# A minibinder against a Nyssorhynchus Methyltransf_FA domain protein

## The starting design

The target was a Methyltransf_FA domain-containing protein from Nyssorhynchus, possibly one domain of a longer chain, and the binder was a 67-residue miniprotein.

Target: MSRENDGHAITTVGAAISGCKQNYRLADYNGQLDYVSTNTLHNVIQSGRSRVFKIGIVGTNDGIFRYGETRYPYGRDVIEIVISGWANTQSAGRRQHRTLRNEYSNLQLTAVPTQGLLSPFYPIIILLEVSTTGLVRITKAGDKEPFLEFIDERRIPANYIGFTKHNDNDVIYFYDCPL

Starting binder: MDKEIVRRHAKGFKKYLMRKFGIKDPDDVEPLNAAEDEDGFWVLANVIVNGELLEVFVFITYEEAKQ

Structure prediction before any mutation:
């Protein structure tokens, strides 16, 4: 039955997330996120002009995180990444501006179908690559090619990363995962 | 959120959004959903500004919605 397959996946899950940090308090989508400084992370790879982050996501849908230049980017642009939102069917890269009152604007930079990408039973491990050229690439660990790729013309650096949820408290993020 | 609020206040929401974003063509503004809060409405909308599609979430006071 599916439980037996889940048991095998649970054993794999322990190895896949070993050594990661985990966020325990997630602000809602319209709340103020608790951004963490990427300079405090131990497992960021510098590859040429790019920084690469390994992130695990467990949930039914809406793996949403943002990155930006400053810790409290209200009044400044951030990049928002949506991993398999829209009921686990589509992923997107957006440039977002939020005020202190949490009014926002989202400029959609790209969107791609990702039917069934996330799982509430296993972490989906992604590699986020952010280049100083503005190129952003997201690759599922083990794959050779990114499933999401776009240009951020503002070249927003990933100095701080924040994780969120959308009206659903069943998403879990693992970050600073050993590479 | 309640799309009935958008139906009831569509004209006011569109006028506000056109002013806020400098939009001249009302076809470039589409209110999508709204929720009432103290003193006004939180409104989700699509707008086109300089050829770019933005999803926006703004607060529109009762007074602003009447204009």
């Amino acid at each position: 039955m599916s439980r037996e397959n889940d048991g095998h996946a649970i054993t794999t899950v322990g190895a896949a997330i070993s050594g990661c940090k985990q966020n325990y308090r997630l602000a809602d989508y319209n709340g103020q996120l608790d951004y963490v400084s990427t300079n405090t992370l131990h497992n960021v790879i510098q590859s040429g002009r790019s920084r690469v982050f390994k992130i695990g996501i467990v949930g039914t849908n809406d793996g949403i995180f943002r990155y930006g230049e400053t810790r409290y980017p209200y009044g400044r642009d951030v990049i928002e990444i949506v991993i398999s939102g829209w009921a686990n069917t589509q992923s997107a890269g957006r440039r977002q501006h939020r005020t202190l009152r949490n009014e926002y604007s989202n400029l959609q930079l790209t969107a791609v179908p990702t039917q069934g990408l996330l799982s509430p039973f296993y972490p989906i491990i992604i590699l986020l690559e952010v280049s100083t050229t503005g190129l952003v690439r997201i690759t599922k660990a083990g794959d050779k090619e990114p499933f999401l790729e776009f240009i951020d013309e503002r070249r927003i650096p990933a100095n701080y990363i924040g994780f969120t949820k959308h009206n659903d408290n069943d998403v879990i993020y693992f970050y600073d995962c050993p590479l | 959120m309640d799309k009935e609020i958008v139906r009831r206040h569509a004209k006011g929401f569109k006028k506000y959004l056109m002013r806020k974003f400098g939009i001249k063509d009302p076809d470039d503004v589409e209110p999508l959903n709204a929720a009432e809060d103290e003193d006004g409405f939180w409104v989700l909308a699509n707008v086109i500004v300089n050829g770019e599609l933005l999803e926006v979430f703004v607060f529109i006071t009762y007074e602003e919605a009447k204009q």

Every structure and outcome described here came from computation, not measurement.

The binder's third strand lay alongside a target strand, with backbone hydrogen bonds from binder Glu55, Phe57 and Phe59 to target Asn106, Tyr104 and Glu103, respectively. Binder Glu52 and Leu54 rested against target Leu107, binder Val56 against target Ser105, and Trp42 reached over from the binder's second strand. Each variant was built on the best design so far, its parent, and compared with it.

## Strand 3 and its neighbors

The first variant put leucine in place of binder Phe57, which lay against target Asn30 and Tyr104, and glutamate in place of Val58, which grazed target Glu103. When the pair was modeled, the complex was greatly destabilized. No reliable binding arrangement emerged. A lost aromatic ring or repulsion between the glutamates could have been responsible.

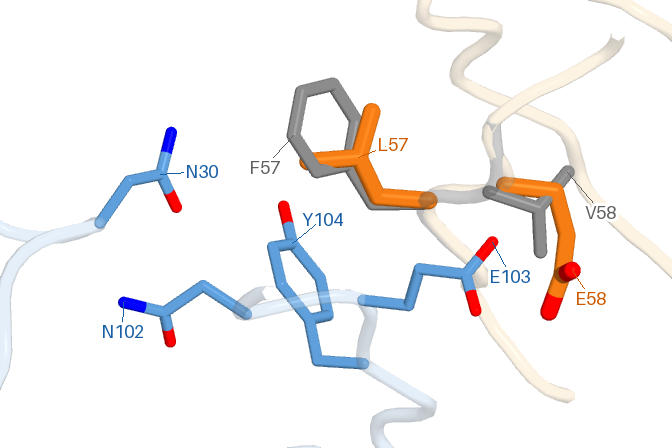
Leucine at 57 and glutamate at 58, laid onto the parent's pose near target Asn30, Asn102, Glu103 and Tyr104, with old side chains gray, new ones orange and target residues blue. These views use one predicted model apiece and draw its polar contacts as dashes; the discussion ignores those that don't recur across predictions.

Tryptophan was tried in place of binder Glu55, which hydrogen-bonded to target Tyr104 besides pairing with Asn106. This was a large predicted loss for binding. The binder could not be placed with confidence, suggesting that this polar site favored a carboxylate.

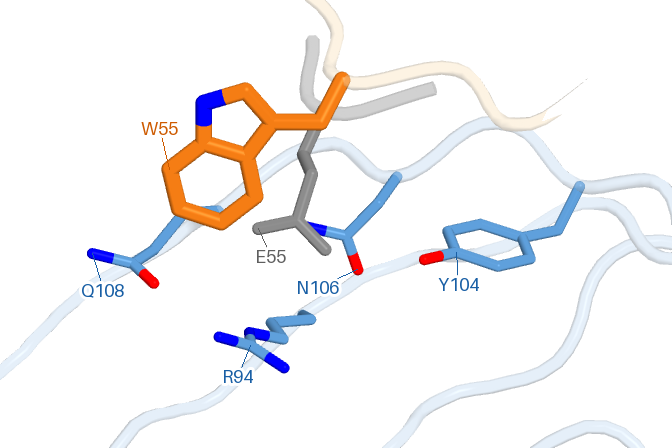
Tryptophan in place of Glu55, with target Arg94, Tyr104, Asn106 and Gln108.

Arginine went in place of binder Trp42, which leaned on target Arg101 and Glu103, together with tyrosine in place of Phe57, the neighbor of target Asn30 and Tyr104. The pair was expected to strengthen the complex, and this variant became the parent. Arg42 hydrogen-bonded to the backbone of target Arg101 and Asn102, while Tyr57 kept its packing and backbone bond with Tyr104. Binder Glu55 lost its bond to target Tyr104, and Phe59 its packing on target Arg101. Arginine's long reach and hydrogen-bond donors plausibly suited exposed backbone carbonyls, though neither replacement could be credited alone.

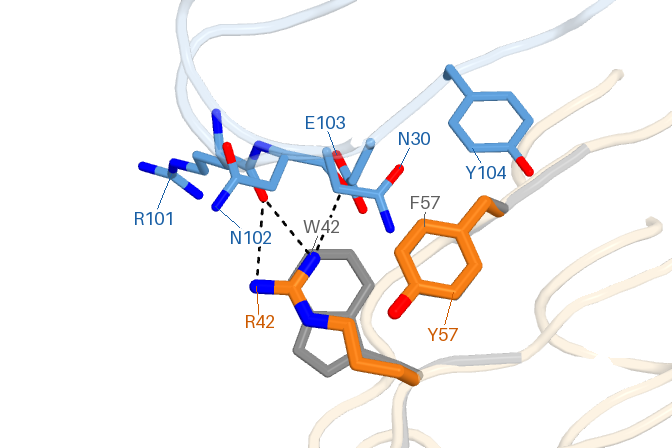
Arginine at 42 and tyrosine at 57, with target Asn30 and Arg101 through Tyr104.

Next came valine in place of Ile23, a binder loop residue without lasting target contact, and leucine in place of Tyr57, which sat against target Tyr104. Carrying both, the binder formed a far weaker predicted interaction than the parent. Yet Leu57 held the same contacts, Val23 made none, and binder Glu55 regained its bond to target Tyr104. The contacts did not explain the drop.

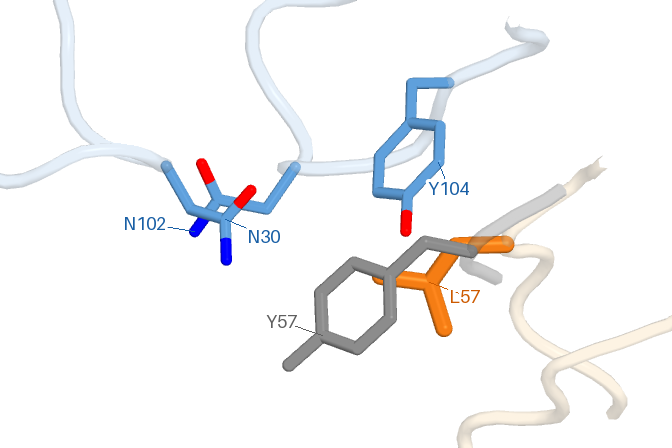
Leucine in place of Tyr57, with target Asn30, Asn102 and Tyr104.

## The periphery and strand 2

Lysine was put in place of Glu30, on the binder's first strand and out of steady contact with the target. There was reason to expect stronger binding, and the replacement was carried forward. Lys30 made no lasting contact either, so the effect was presumably indirect, perhaps through overall charge or the binder's fold. In this new parent, binder Glu55 formed a salt bridge with target Arg94, and Tyr57 touched target Asn30 and Asn102 as well as Tyr104.

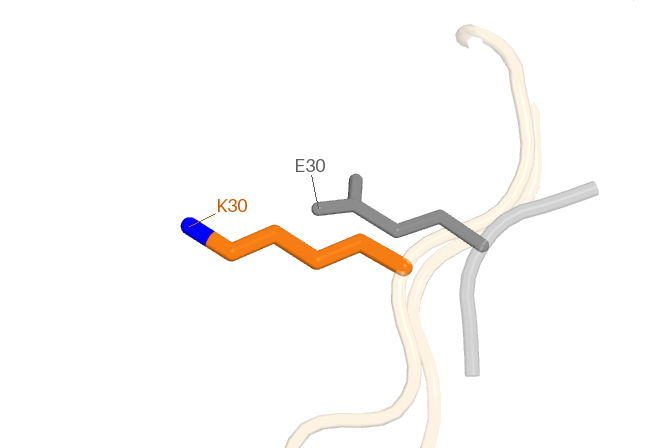
Lysine in place of binder Glu30, with no target residue close enough to draw.

Another variant had tryptophan in place of Lys20, a binder helix residue that brushed target Glu103, and leucine in place of Glu52, which lay on target Leu107. Predicted affinity fell sharply. The model found no dependable pose. Removing a positive charge near Glu103 may have hurt, but the two replacements were not separated.

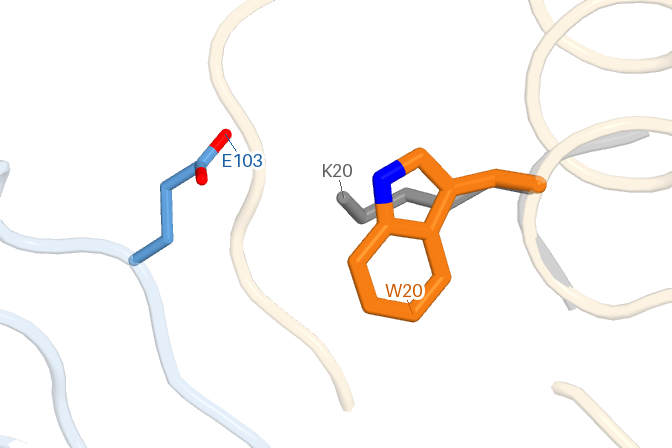
Tryptophan in place of Lys20, laid onto the parent's pose beside target Glu103.

Isoleucine was tested in place of binder Arg42, which bonded to the backbone of target Arg101 and Asn102. In the model, the complex was strongly destabilized. Ile42 made no steady contact, probably because a short, nonpolar side chain could neither reach that backbone nor donate hydrogen bonds to it.

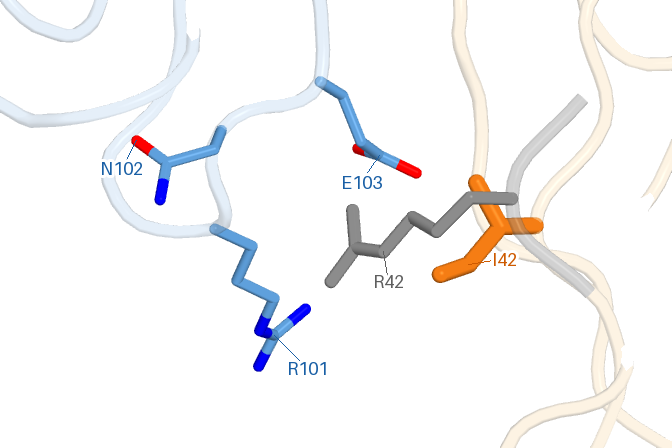
Isoleucine in place of Arg42, with target Arg101, Asn102 and Glu103.

## Along the paired strands

Leucine in place of binder Tyr57 was then tried alone, where the ring touched target Asn30, Asn102 and Tyr104. It was a predicted loss for binding. Leu57 kept the backbone bond and packing with Tyr104 but missed both asparagines. Binder Glu55 regained its bond to target Tyr104, and Phe59 its packing on target Arg101, without making up the difference. The larger, polar-tipped ring seemed to fill this site better.

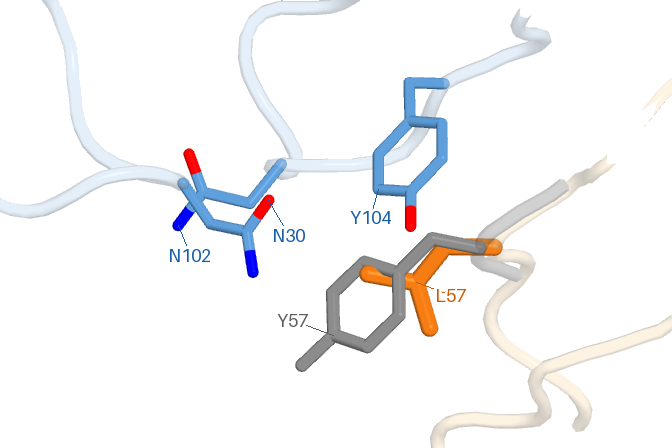
Leucine in place of Tyr57, beside target Asn30, Asn102 and Tyr104.

One variant combined serine in place of binder Arg42, isoleucine in place of Glu52, phenylalanine in place of Glu55 and arginine in place of Phe59. The old residues had engaged, respectively, the target backbone at Arg101 and Asn102; Leu107; Arg94 and Asn106; and Glu103. The set was expected to weaken the complex greatly. No trustworthy pose remained, plausibly because two polar anchors, Arg42 and Glu55, went at once.

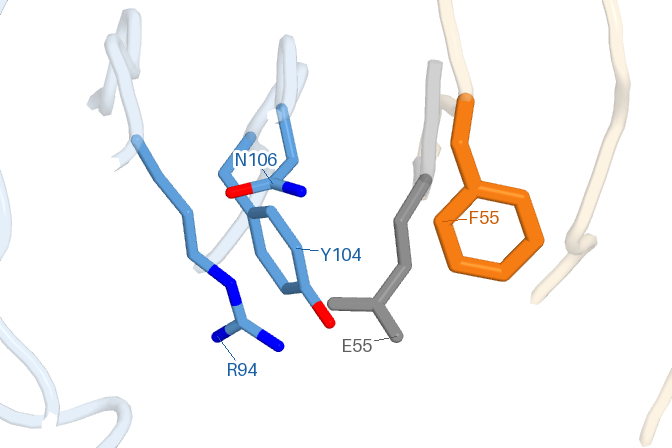
Phenylalanine in place of Glu55, with target Arg94, Tyr104 and Asn106.

The next had leucine in place of binder Glu52 and methionine in place of Leu54, both against target Leu107. It also had aspartate in place of Glu55, the partner of target Arg94 and Asn106, and tyrosine in place of Phe59, backbone-bonded to target Glu103. So equipped, the binder formed a weaker predicted interaction than the parent. The Leu107 contacts survived, and Tyr59 added packing on target Arg101 and Glu103, but Asp55 kept only its backbone bond. Aspartate may have been too short for the salt bridge, although its effect was not isolated.

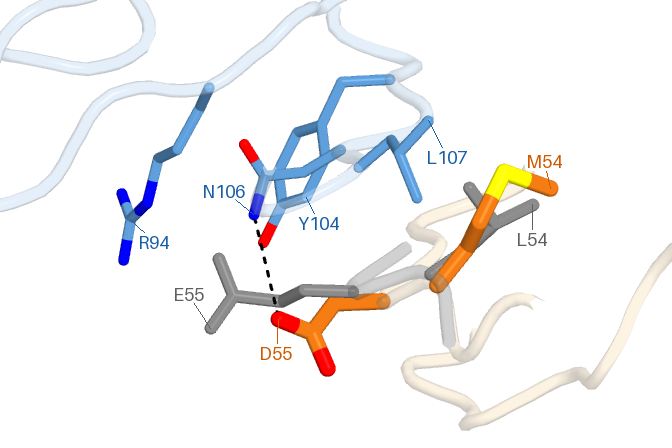
Aspartate at 55 and methionine at 54, with target Arg94, Tyr104, Asn106 and Leu107.

Serine was placed where binder Tyr57 had met target Asn30, Asn102 and Tyr104. There was reason to expect weaker binding. Like leucine, Ser57 retained only the Tyr104 contacts, suggesting that a hydroxyl without the ring's reach was insufficient.

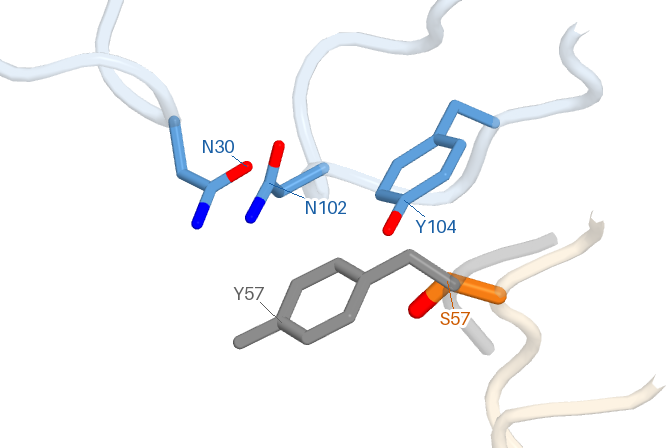
Serine in place of Tyr57, with target Asn30, Asn102 and Tyr104.

Another combination put tyrosine in place of binder Arg42, glycine in place of Glu52, phenylalanine in place of Tyr57 and leucine in place of Phe59. These positions had contacted, respectively, target Arg101 and Asn102; Leu107; Asn30, Asn102 and Tyr104; and Glu103. Predicted affinity dropped steeply. Tyr42 bonded only to Arg101, Gly52 lost contact, Phe57 engaged only Tyr104, and Leu59 kept its backbone bond. Binder Leu53 gained a backbone bond to target Gln108, and Leu54 packing on target Ser105. Longer strand pairing apparently could not offset the lost side-chain contacts.

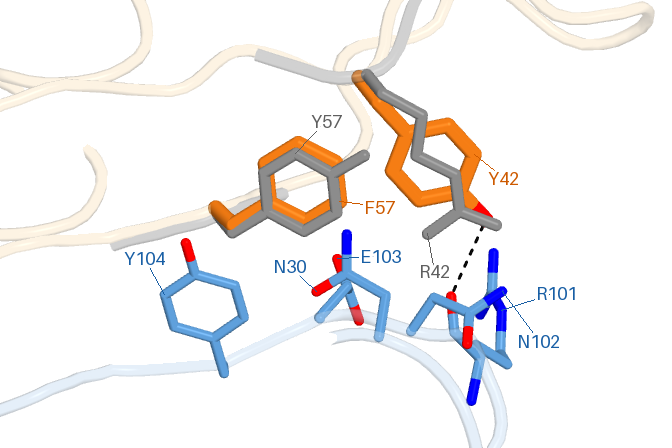
Phenylalanine at 57 and tyrosine at 42, with target Asn30 and Arg101 through Tyr104.

Glutamine went in place of binder Glu55, which held the salt bridge to target Arg94 and hydrogen-bonded to Asn106. When this was modeled, the complex was severely destabilized. No convincing pose was found. Since glutamine nearly matches glutamate in shape, the missing charge was the likely cause.

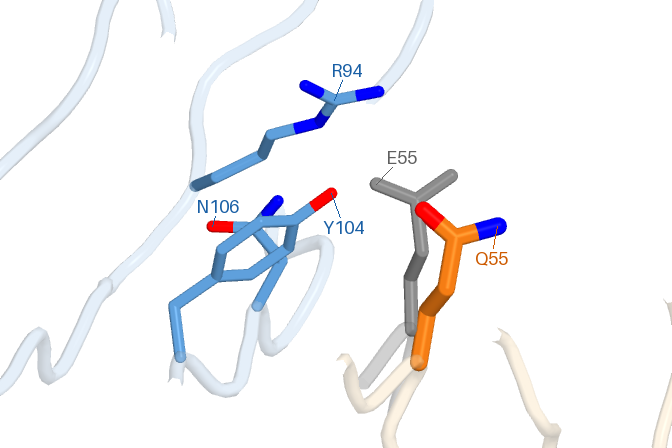
Glutamine in place of Glu55, with target Arg94, Tyr104 and Asn106.

Leucine was also tried in place of Glu55, with the same target partners at stake. It was a large predicted loss for binding. Leu55 preserved the backbone bond to target Asn106 but neither polar side-chain contact, again pointing to the carboxylate.

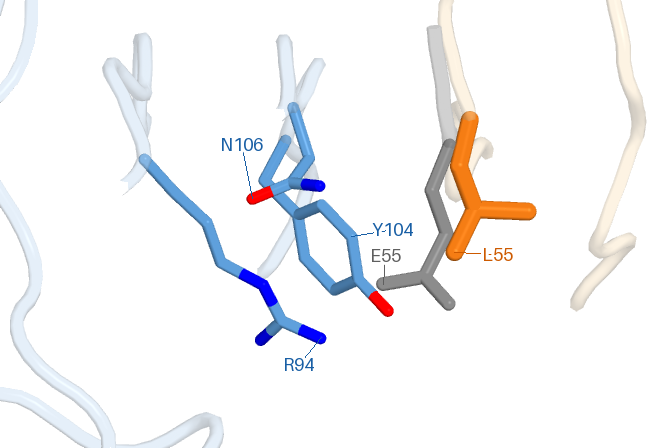
Leucine in place of Glu55, with target Arg94, Tyr104 and Asn106.

## The flanks of the interface

Arginine in place of binder Leu44, which grazed target Tyr104, was paired with phenylalanine in place of Leu53, which grazed target Asn106, Leu107 and Gln108. Together they were expected to weaken the complex. Both new residues stayed marginal, and Phe53 no longer reached Gln108. These small differences offered no clear explanation.

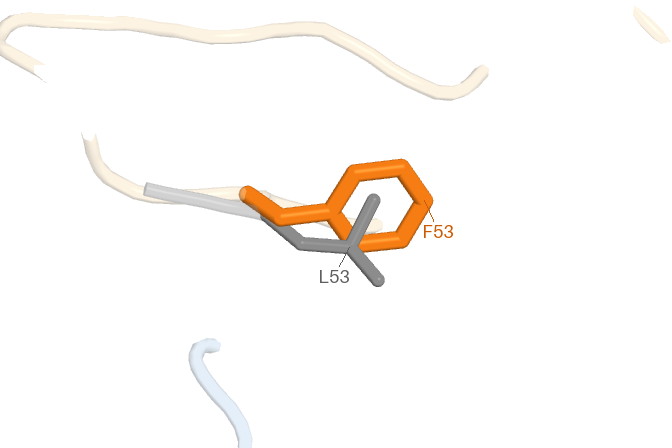
Phenylalanine in place of Leu53, with no target residue close enough to draw.

A further variant had tyrosine in place of binder Phe21, which made no steady contact, and isoleucine in place of Glu52, which lay on target Leu107. It added asparagine in place of Val58, which brushed target Glu103, and leucine in place of Phe59, backbone-bonded to that same glutamate. Carrying these, the binder formed a stronger predicted interaction than the parent, and all four were kept. Leu59 now also packed on Glu103, and binder Lys20 formed a salt bridge with it. Tyr21 stayed out of contact, while Ile52 and Asn58 touched only lightly. Better engagement of Glu103 was a plausible cause, though no single replacement could claim it.

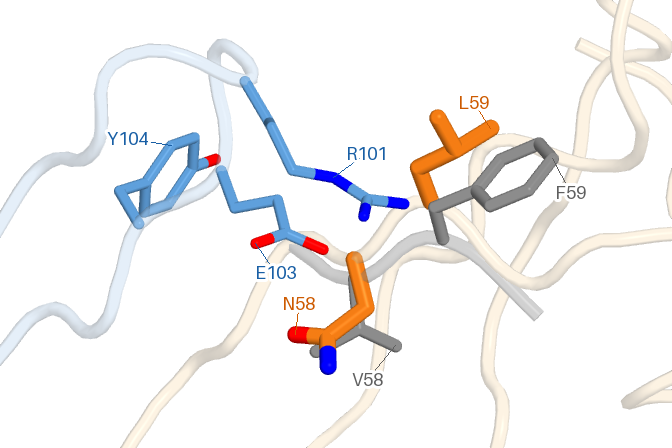
Leucine at 59 and asparagine at 58, with target Arg101, Glu103 and Tyr104.

## The resulting design

That variant was the best overall, with a confidently modeled interface and predicted binding far better than at the start. It carried Tyr21, Lys30, Arg42, Ile52, Tyr57, Asn58 and Leu59.

Final binder: MDKEIVRRHAKGFKKYLMRKYGIKDPDDVKPLNAAEDEDGFRVLANVIVNGILLEVYNLITYEEAKQ

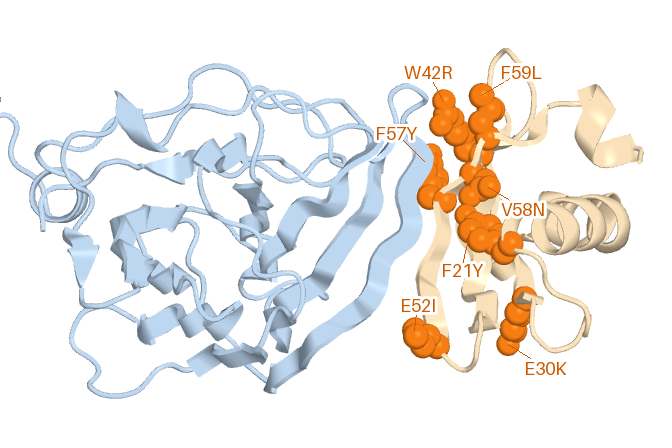
The whole final complex, with the target pale blue, the binder pale orange and side chains that differ from the start as orange spheres.

## What this target wants

The predictions favored a strand paired with target Glu103, Tyr104 and Asn106 through binder positions 59, 57 and 55, with Leu54 and Val56 covering target Leu107 and Ser105. Pairing alone was insufficient, since several poorer variants kept it.

Position 42 favored arginine, a long hydrogen-bond donor reaching the backbone of target Arg101 and Asn102. Position 57 favored tyrosine, which in the final model packed on target Tyr104 and Asn30 and hydrogen-bonded to the latter. Position 55 favored glutamate: every variant replacing it fared worse, although its salt bridge to target Arg94 was not a steady feature and did not appear in the final model. Lys20 and Leu59 around target Glu103 had support only from combined replacements, while Lys30 helped without touching the target.

The predictions argued against removing the charge at 55, putting smaller side chains at 57, or using a short, nonpolar one at 42.